The target is a transcriptional regulator from Pseudomonadota, possibly a single domain of the protein.

Target sequence: MGIIKKETNVTPTFSEKPTPEEVKAARINAGLTQVQAAARFGYSLRNWQAKEDAGSNGRSLSIGEYELLLLMGNSHPTLVATHRVVTKLTNK

Starting nanobody, numbered sequentially rather than by an antibody scheme: QVQLQESGGGLVQAGGSLRLSCAASGSIFSIATMGWYRQAPGKEREFVATIFTNLNTYYADSVKGRFTISRDNAKNTVYLQMNSLKPEDTAVYYCAVRARVRGVPGPLQKYWGQGTQVTVSS

The predicted pose of the binder on its target:
Amino acid sequence: MGIIKKETNVTPTFSEKPTPEEVKAARINAGLTQVQAAARFGYSLRNWQAKEDAGSNGRSLSIGEYELLLLMGNSHPTLVATHRVVTKLTNK
Amino acid sequence: QVQLQESGGGLVQAGGSLRLSCAASGSIFSIATMGWYRQAPGKEREFVATIFTNLNTYYADSVKGRFTISRDNAKNTVYLQMNSLKPEDTAVYYCAVRARVRGVPGPLQKYWGQGTQVTVSS
């Protein structure tokens, strides 16, 4: 009887980085403007725009960044993301 | 192993409509995005439309408003409804999916169909 091997987080979800068109599609699917996406991912607007431009040679998102973008758009193939529930104490 | 079979191509006059289908078969564990691409003679393959697991869609500007992508997850099939066709839409249309094969560990792979010819006469 073999041990069923657990799928782990060490294997990339995709075999290759997204294309610029895939990045743009995923951003729109997530409901983000380019300004919002750049801010969320820690890029300048210009750098983000390069990731969606096929003519900007090699500037696409990493696989992990693409996964986060898909999670934000509720379209990741195997994972869902939810906001952590935070109970706040208020002074008001 | 994932195999993609396109159908529905053919010859149509400008202003006409066609509906393409692409069925994915094989030992499929999961399918993420599904999409359509096209390649005209002497040109590079270009993006047409994609549909996400949440059914949101994204279209190339050249087809927006005329083409509609949809999917039937029960049949692992993606469709492309093409209305108001123009001679410039003449191309071989390919479907593509990102999918994981059952029992094969590792990342989702991109699989391509063999293509179906769409010819729009003036």

All structures and effects here come from a structure prediction model, not from measurement, and real binding may differ.

## Mutant 1: positions 52, 53 and 56

What happens when the binder's CDR2 loop takes F52D, T53R and N56H? F52 rests against the target's A25, A26, N29, L70 and S75. T53 hydrogen-bonds to the backbone of target S75, and N56 to target N29.

The mutant is predicted to bind more weakly, so the starting design remains the current lead. The model cannot place it reliably, which leaves its contacts unknown. Putting charged aspartate against nonpolar alanines and leucine is one plausible cost.

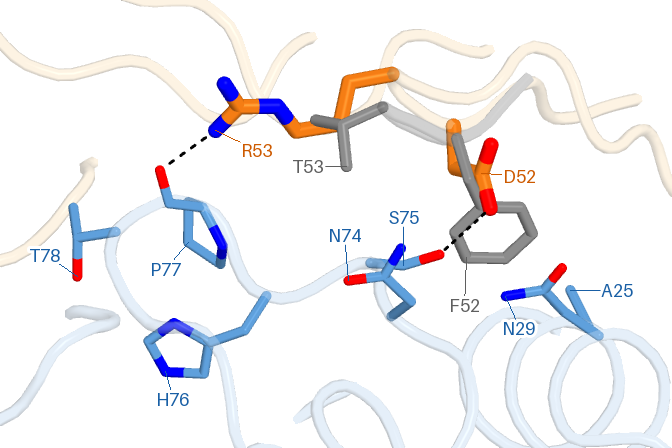
F52D and T53R near target A25, N29, S75 and P77, with old side chains in gray, new ones in orange and target residues in blue. These views use one predicted model apiece and draw its polar contacts as dashes; the text counts only contacts that most of the models share.

## Mutant 2: positions 52 and 53

How does the binder respond to the conservative pair F52Y and T53S? One adds a hydroxyl to the ring lying on target A25, A26 and L70. The other removes a methyl from the residue bonded to the target's S75 backbone.

These replacements are predicted to diminish binding. Again no dependable pose emerges. The site around the ring may lack room for a hydroxyl, although T53S could also contribute.

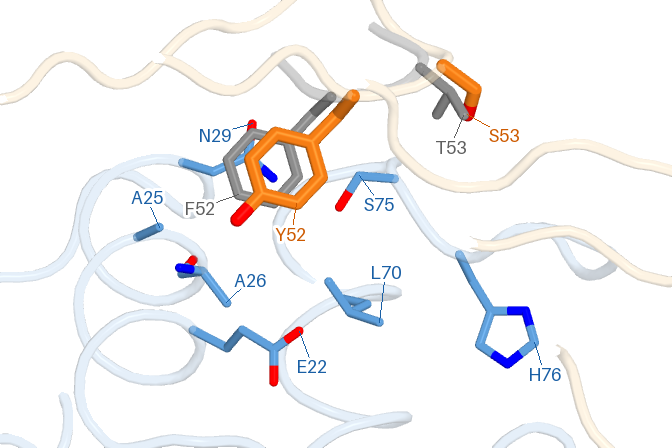
F52Y and T53S beside target A25, A26, N29, L70 and S75.

## Mutant 3: positions 52, 107 and 108

What does F52R do alongside P107V and L108G in CDR3? F52 covers the target patch around A26 and L70, while P107 lies against target F14 and S15. L108 touches target T13 and P77 and makes backbone-to-backbone hydrogen bonds with T13 and S15.

Binding is predicted to be far weaker, and the position on the target is uncertain. Arginine brings charge to a largely nonpolar patch, and glycine removes a side chain and loosens the loop, so both regions may suffer.

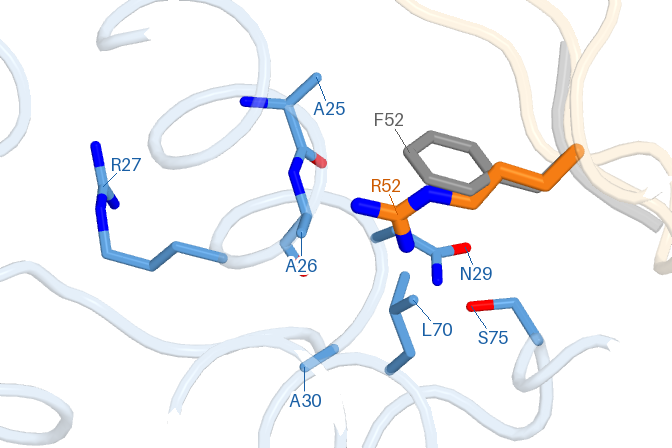
F52R near target A25, A26, N29 and L70, with the mutant overlaid on the earlier design's pose.

## Mutant 4: positions 98, 107 and 110

What comes of R98W, P107S and K110R, all in CDR3? R98 and K110 each form a salt bridge with the target's E22. R98 also touches target F14, as does P107, which lies against S15 too.

This mutant is predicted to bind more tightly and becomes the current lead, carrying all three replacements forward. W98 lies against target F14 and E16 and hydrogen-bonds to E22. S107 keeps proline's contacts and adds a hydrogen bond to the target's P12 backbone, while R110 forms salt bridges with both E16 and E22. In CDR2, the binder's N54 gives up its bond to target N29 for one to the N74 backbone.

Tryptophan offers a broad surface plus a hydrogen-bond donor, and arginine's wide charged tip can span neighboring acids. Either could help, but the gain belongs to the three replacements together.

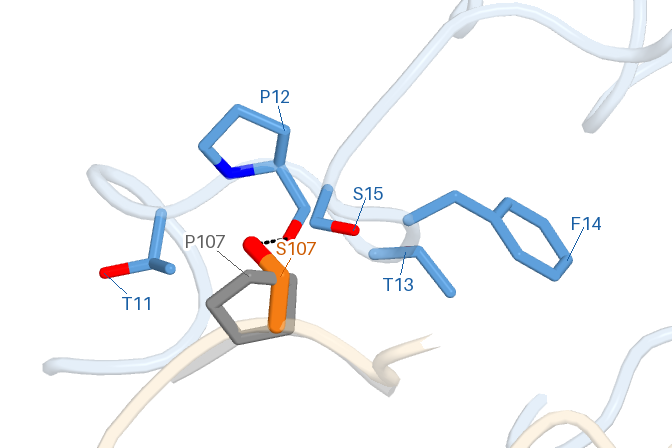
P107S beside the target stretch from T11 to S15.

## Mutant 5: positions 52, 56 and 58

How does the lead fare with F52L, N56T and Y58F? F52 sits on the patch around target A26 and L70, and N56 bonds to target N29. Y58 lies along K24, A25 and I28 of a target helix.

The combination is predicted to diminish binding. T56 keeps the hydrogen bond and F58 keeps tyrosine's contacts, but L52 touches only target N29 and S75. Losing A25, A26 and L70 is the likeliest cause, suggesting that leucine cannot cover what the flat ring does.

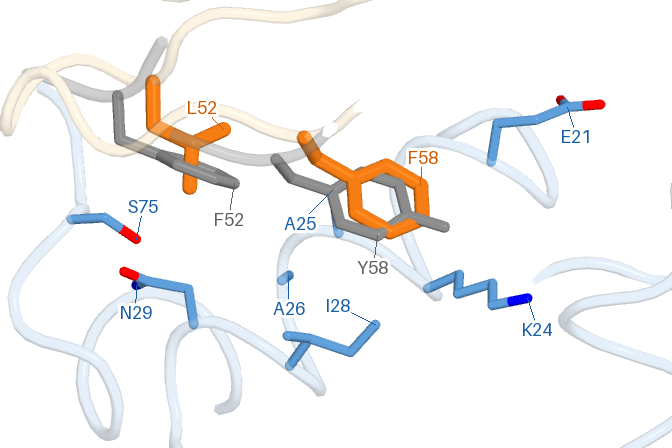
F52L and Y58F near target K24, A25, A26, I28 and N29.

## Mutant 6: positions 56, 58 and 108

What follows from N56T, Y58L and L108Q? N56 bonds to target N29, and Y58 lines target K24, A25 and I28. L108 touches target T13, F14 and P77 while its backbone pairs with T13 and S15.

Weaker binding is predicted. T56 now only grazes target N29, and L58 trades K24 for N29. Q108 keeps the backbone bonds, which need no particular side chain, but loses its packing against T13. The binder's F52 also slips off target A26, and T53 loses its hydrogen bond. Several small losses of fit probably add up.

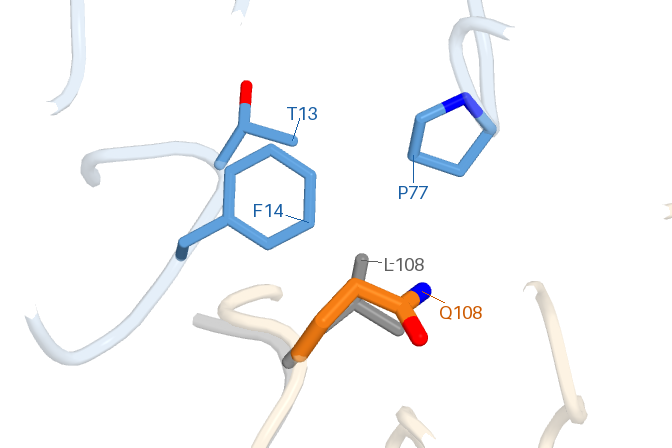
L108Q with target T13, F14 and P77.

## Mutant 7: positions 54 and 107

What is the effect of N54H with S107R? N54 hydrogen-bonds to the backbone of target G73 and N74. S107 bonds to the target's P12 backbone and touches F14 and S15.

The pair is predicted to diminish binding. R107 stretches along target T11 to S15 without serine's hydrogen bond, and H54 merely rests on target S75. The binder's F52 loses target A26, and T53 loses its bond to S75. Histidine may fit this target loop less well than asparagine's compact amide, unsettling CDR2.

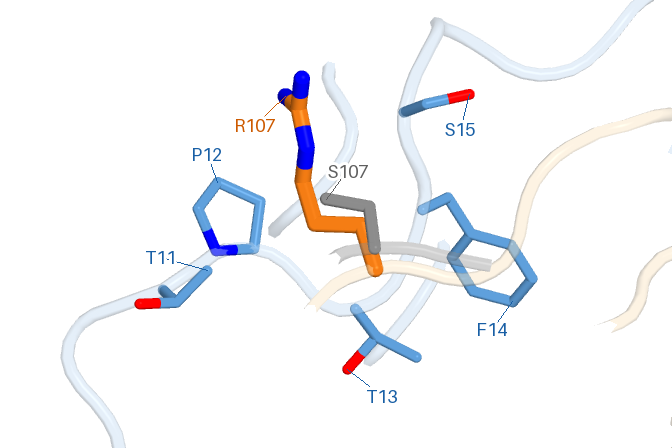
S107R alongside target T11, P12, T13, F14 and S15.

## Mutant 8: positions 58 and 106

How do Y58R and G106D affect the interface? Y58 lies on target K24, A25 and I28, whereas G106 only brushes target T11.

The mutant is predicted to bind more weakly. R58 touches target I28 and N29 and bonds to the I28 backbone, but leaves K24 and A25. D106 stays as marginal as glycine. A ring probably covers this helix better than a flexible charged chain, though losing glycine could also strain CDR3.

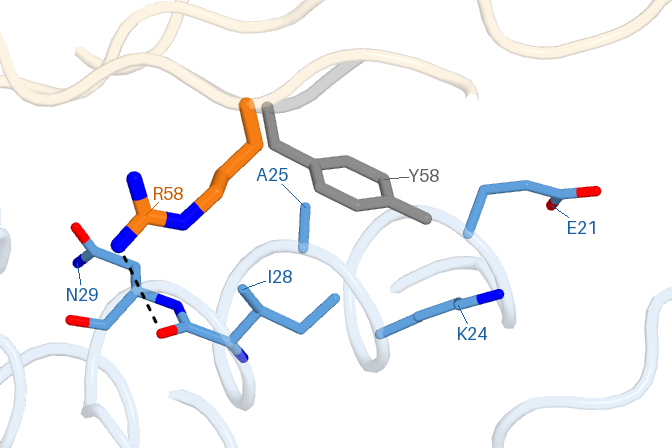
Y58R against target K24, A25, I28 and N29.

## Mutant 9: positions 53 and 107

What do T53N and S107A change? T53 hydrogen-bonds to the backbone of target S75, and S107 to that of target P12.

Predicted binding is about the same, and the current lead stays. Both bonds disappear, with N53 resting on target P77 and A107 still touching F14 and S15. Neither bond seems essential, although one replacement could be offsetting the other.

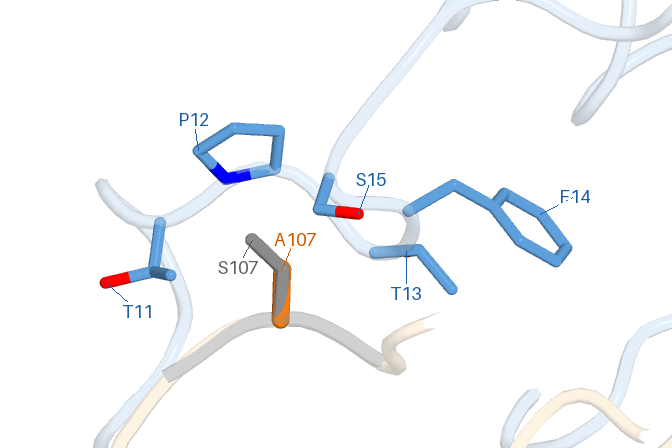
S107A next to target P12, F14 and S15.

## Mutant 10: positions 98 and 107

What happens with valine at two CDR3 positions, W98V and S107V? W98 touches target F14 and E16 and bonds to E22, while S107 sits against target P12, F14 and S15.

These replacements are predicted to diminish binding. The binder shifts, leaving V98 scarcely in reach of target E22 and V107 without lasting contact. Its L108 and Q109 each lose a hydrogen bond to target S15. Valine is probably too short to stand in for tryptophan, and its branching may suit position 107 poorly.

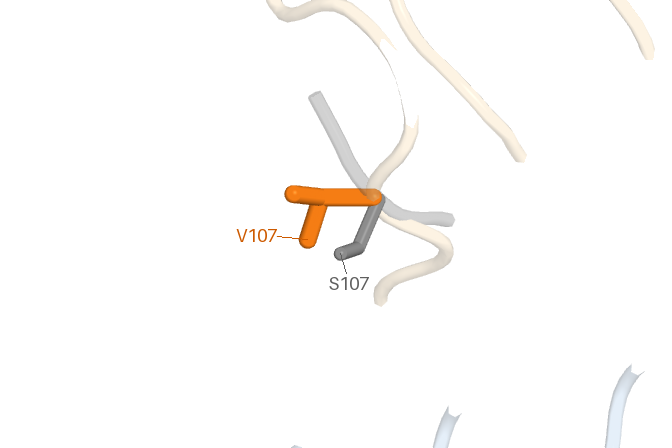
S107V with the old binder overlaid on the new pose, and no target residue near enough to draw.

## Mutant 11: positions 98 and 107

What about W98L and S107E? These alter the same residues, the tryptophan bonded to target E22 and the serine bonded to target P12.

This mutant is predicted to bind much more weakly. In a shifted pose, L98 touches target Y66 and E107 finds no stable partner. The binder's L108 loses its backbone pairing with target T13 and S15. Leucine cannot supply tryptophan's hydrogen bond, and glutamate may be repelled by nearby target acids.

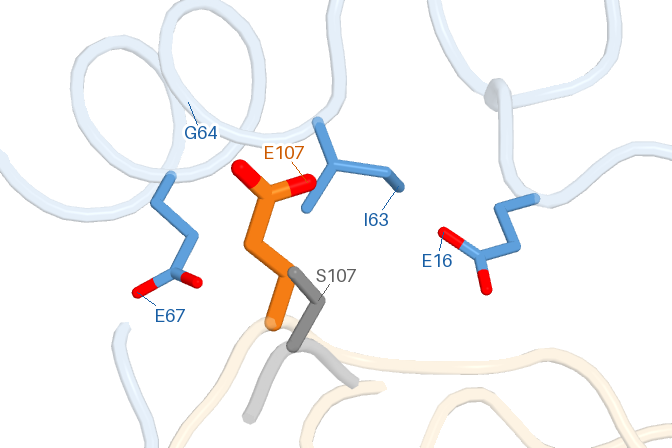
S107E near target E16, I63, G64 and E67, with the old binder overlaid on the new pose.

## Mutant 12: positions 52 and 110

How does the binder take F52W with R110A? F52 occupies the patch around target A26 and L70, and R110 forms salt bridges with target E16 and E22.

The pair is predicted to diminish binding sharply, and the model finds no trustworthy placement. Alanine cannot make salt bridges, and tryptophan may be too bulky for position 52. Their shares of the loss cannot be separated.

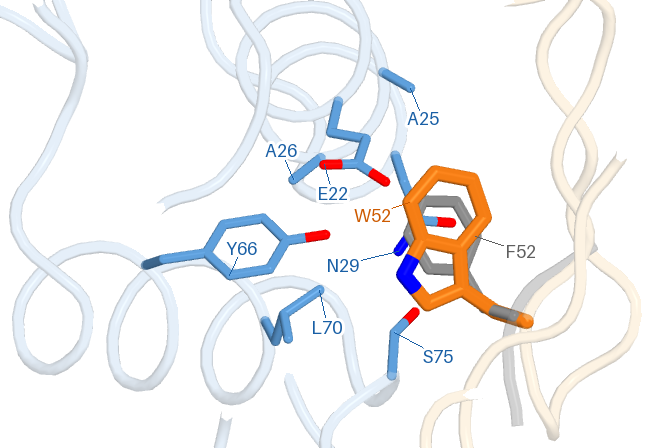
F52W among target E22, A25, A26, Y66 and L70.

## Mutant 13: positions 58, 107 and 108

What results from combining Y58R, S107G and L108F? Y58 lines target K24, A25 and I28, S107 bonds to target P12, and L108 touches target T13, F14 and P77.

Binding is predicted to weaken. F108 keeps the backbone pairing and extends to target T78, but R58 again leaves K24 and A25. G107 only skims the target, and the binder's Q109 loses its bond to S15. Poorer helix coverage and a more flexible loop may outweigh anything the new ring adds.

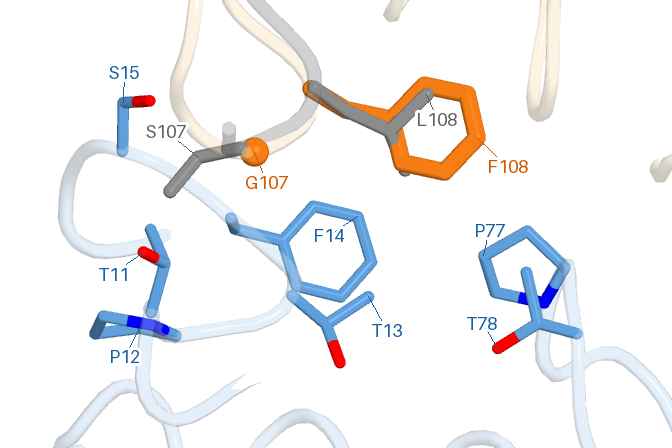
L108F and S107G near target T13, F14, S15, P77 and T78.

## Mutant 14: positions 56, 58 and 98

Where do N56Q, Y58M and W98L take the design? N56 bonds to target N29, Y58 covers target K24, A25 and I28, and W98 engages target F14, E16 and E22.

The mutant is predicted to bind far more weakly. Its placement is too uncertain for contacts to explain why. Removing aromatic rings from both CDR2 and CDR3 is a plausible cause, in line with earlier mutants.

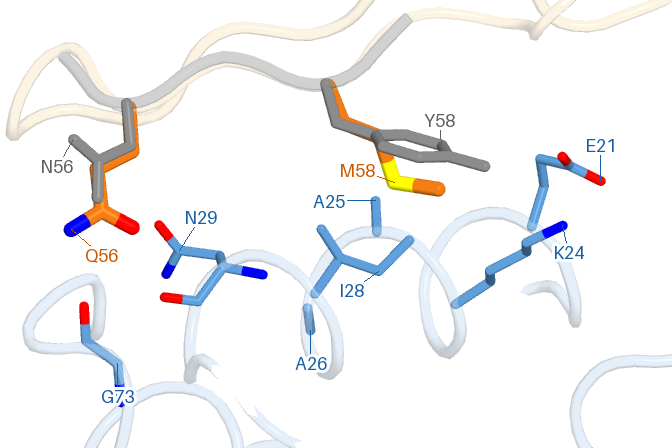
Y58M and N56Q near target K24, A25, I28 and N29, with the mutant overlaid on the earlier design's pose.

## Mutant 15: positions 106 and 109

What do G106R and Q109P do to CDR3? G106 makes only glancing contact with target T11, and Q109 hydrogen-bonds to target S15.

They are predicted to diminish binding greatly, with no reliable pose to inspect. Proline cannot donate a hydrogen bond, and both replacements restrict the backbone, so the loop may no longer adopt a suitable shape.

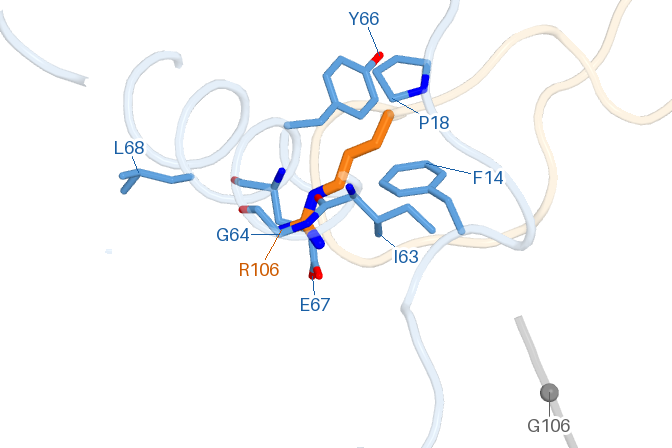
G106R near target F14, I63, Y66 and E67, with the mutant overlaid on the earlier design's pose.

## Mutant 16: positions 33 and 100

What is the result of T33V in CDR1 and R100Y in CDR3? Neither old residue holds a consistent target contact in the current lead, although R100 forms a salt bridge with target E7 in the starting design.

The pair is predicted to boost binding, and this mutant becomes the current lead. V33 rests on target L70, while Y100 hydrogen-bonds to target E67 and H76 and lies against H76 and P77. The pose shifts, bringing the binder's F29 to target T78, S30 to P77 and Y37 to T19. Its N54 lets go of target N74 and S75.

Valine suits a leucine neighbor, and tyrosine combines a packing ring with a bonding hydroxyl. Both may contribute, as may the new pose.

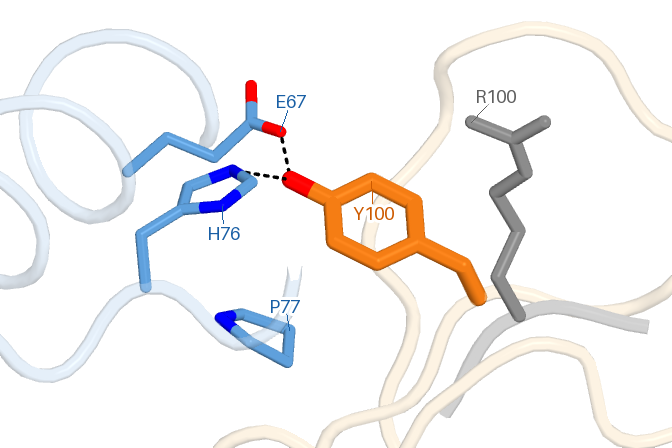
R100Y with target E67, H76 and P77, with the old binder overlaid on the new pose.

## Mutant 17: positions 31 and 54

How does this lead respond to I31N and N54L? I31 lightly touches target P77, and N54 now hydrogen-bonds to target N29 and the G73 backbone.

Much weaker binding is predicted, so the lead is retained. N31 makes no lasting contact, and L54 only leans on target N74. The binder moves, taking its S30 off target P77 and Y37 off T19. As with histidine, the loss of asparagine's hydrogen bonds is a likely cause, though I31N may share in it.

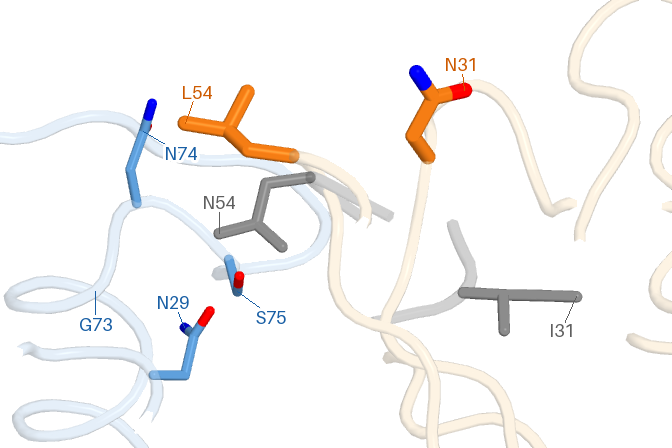
N54L and I31N near target N29, G73, N74 and S75.

## What this target wants

The best design overall is mutant 16, carrying T33V, R98W, R100Y, P107S and K110R. It is predicted to bind far more tightly than the starting nanobody, with moderate confidence in the modelled interface.

Final sequence: QVQLQESGGGLVQAGGSLRLSCAASGSIFSIAVMGWYRQAPGKEREFVATIFTNLNTYYADSVKGRFTISRDNAKNTVYLQMNSLKPEDTAVYYCAVWAYVRGVPGSLQRYWGQGTQVTVSS

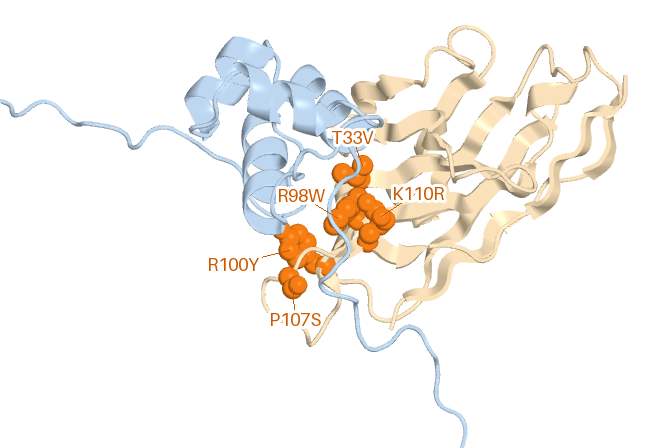
The final complex, with the target in pale blue, the binder in pale orange and side chains that differ from the start as orange spheres.

Every mutant combines replacements, so preferences at single positions are inferences. In CDR2, the predictions favor phenylalanine at 52 against target A25, A26 and L70, and an aromatic ring at 58 along K24, A25 and I28. They favor asparagine at 54 and 56 for hydrogen bonds to target N29 and, from 54, the G73 backbone. In CDR1, nonpolar valine at 33 adds contact with target L70.

In CDR3, they favor tryptophan at 98, which in the final pose bonds to target E22 and lies against K17, P18, I63 and Y66. Tyrosine at 100 serves target E67, H76 and P77, and arginine at 110 answers the acidic E16 and E22. Serine or alanine appears acceptable at 107. That residue's contacts and the backbone pairing at 108 depend on the pose, since L108 finally rests on target Y66 and E67 instead.

The predictions argue against resizing the ring at 52 or putting charge there, and against nonaromatic residues at 58 or valine and leucine at 98. They also disfavor giving up the amide at 54 or the positive charge at 110, and pairing a bulky residue at 106 with proline at 109.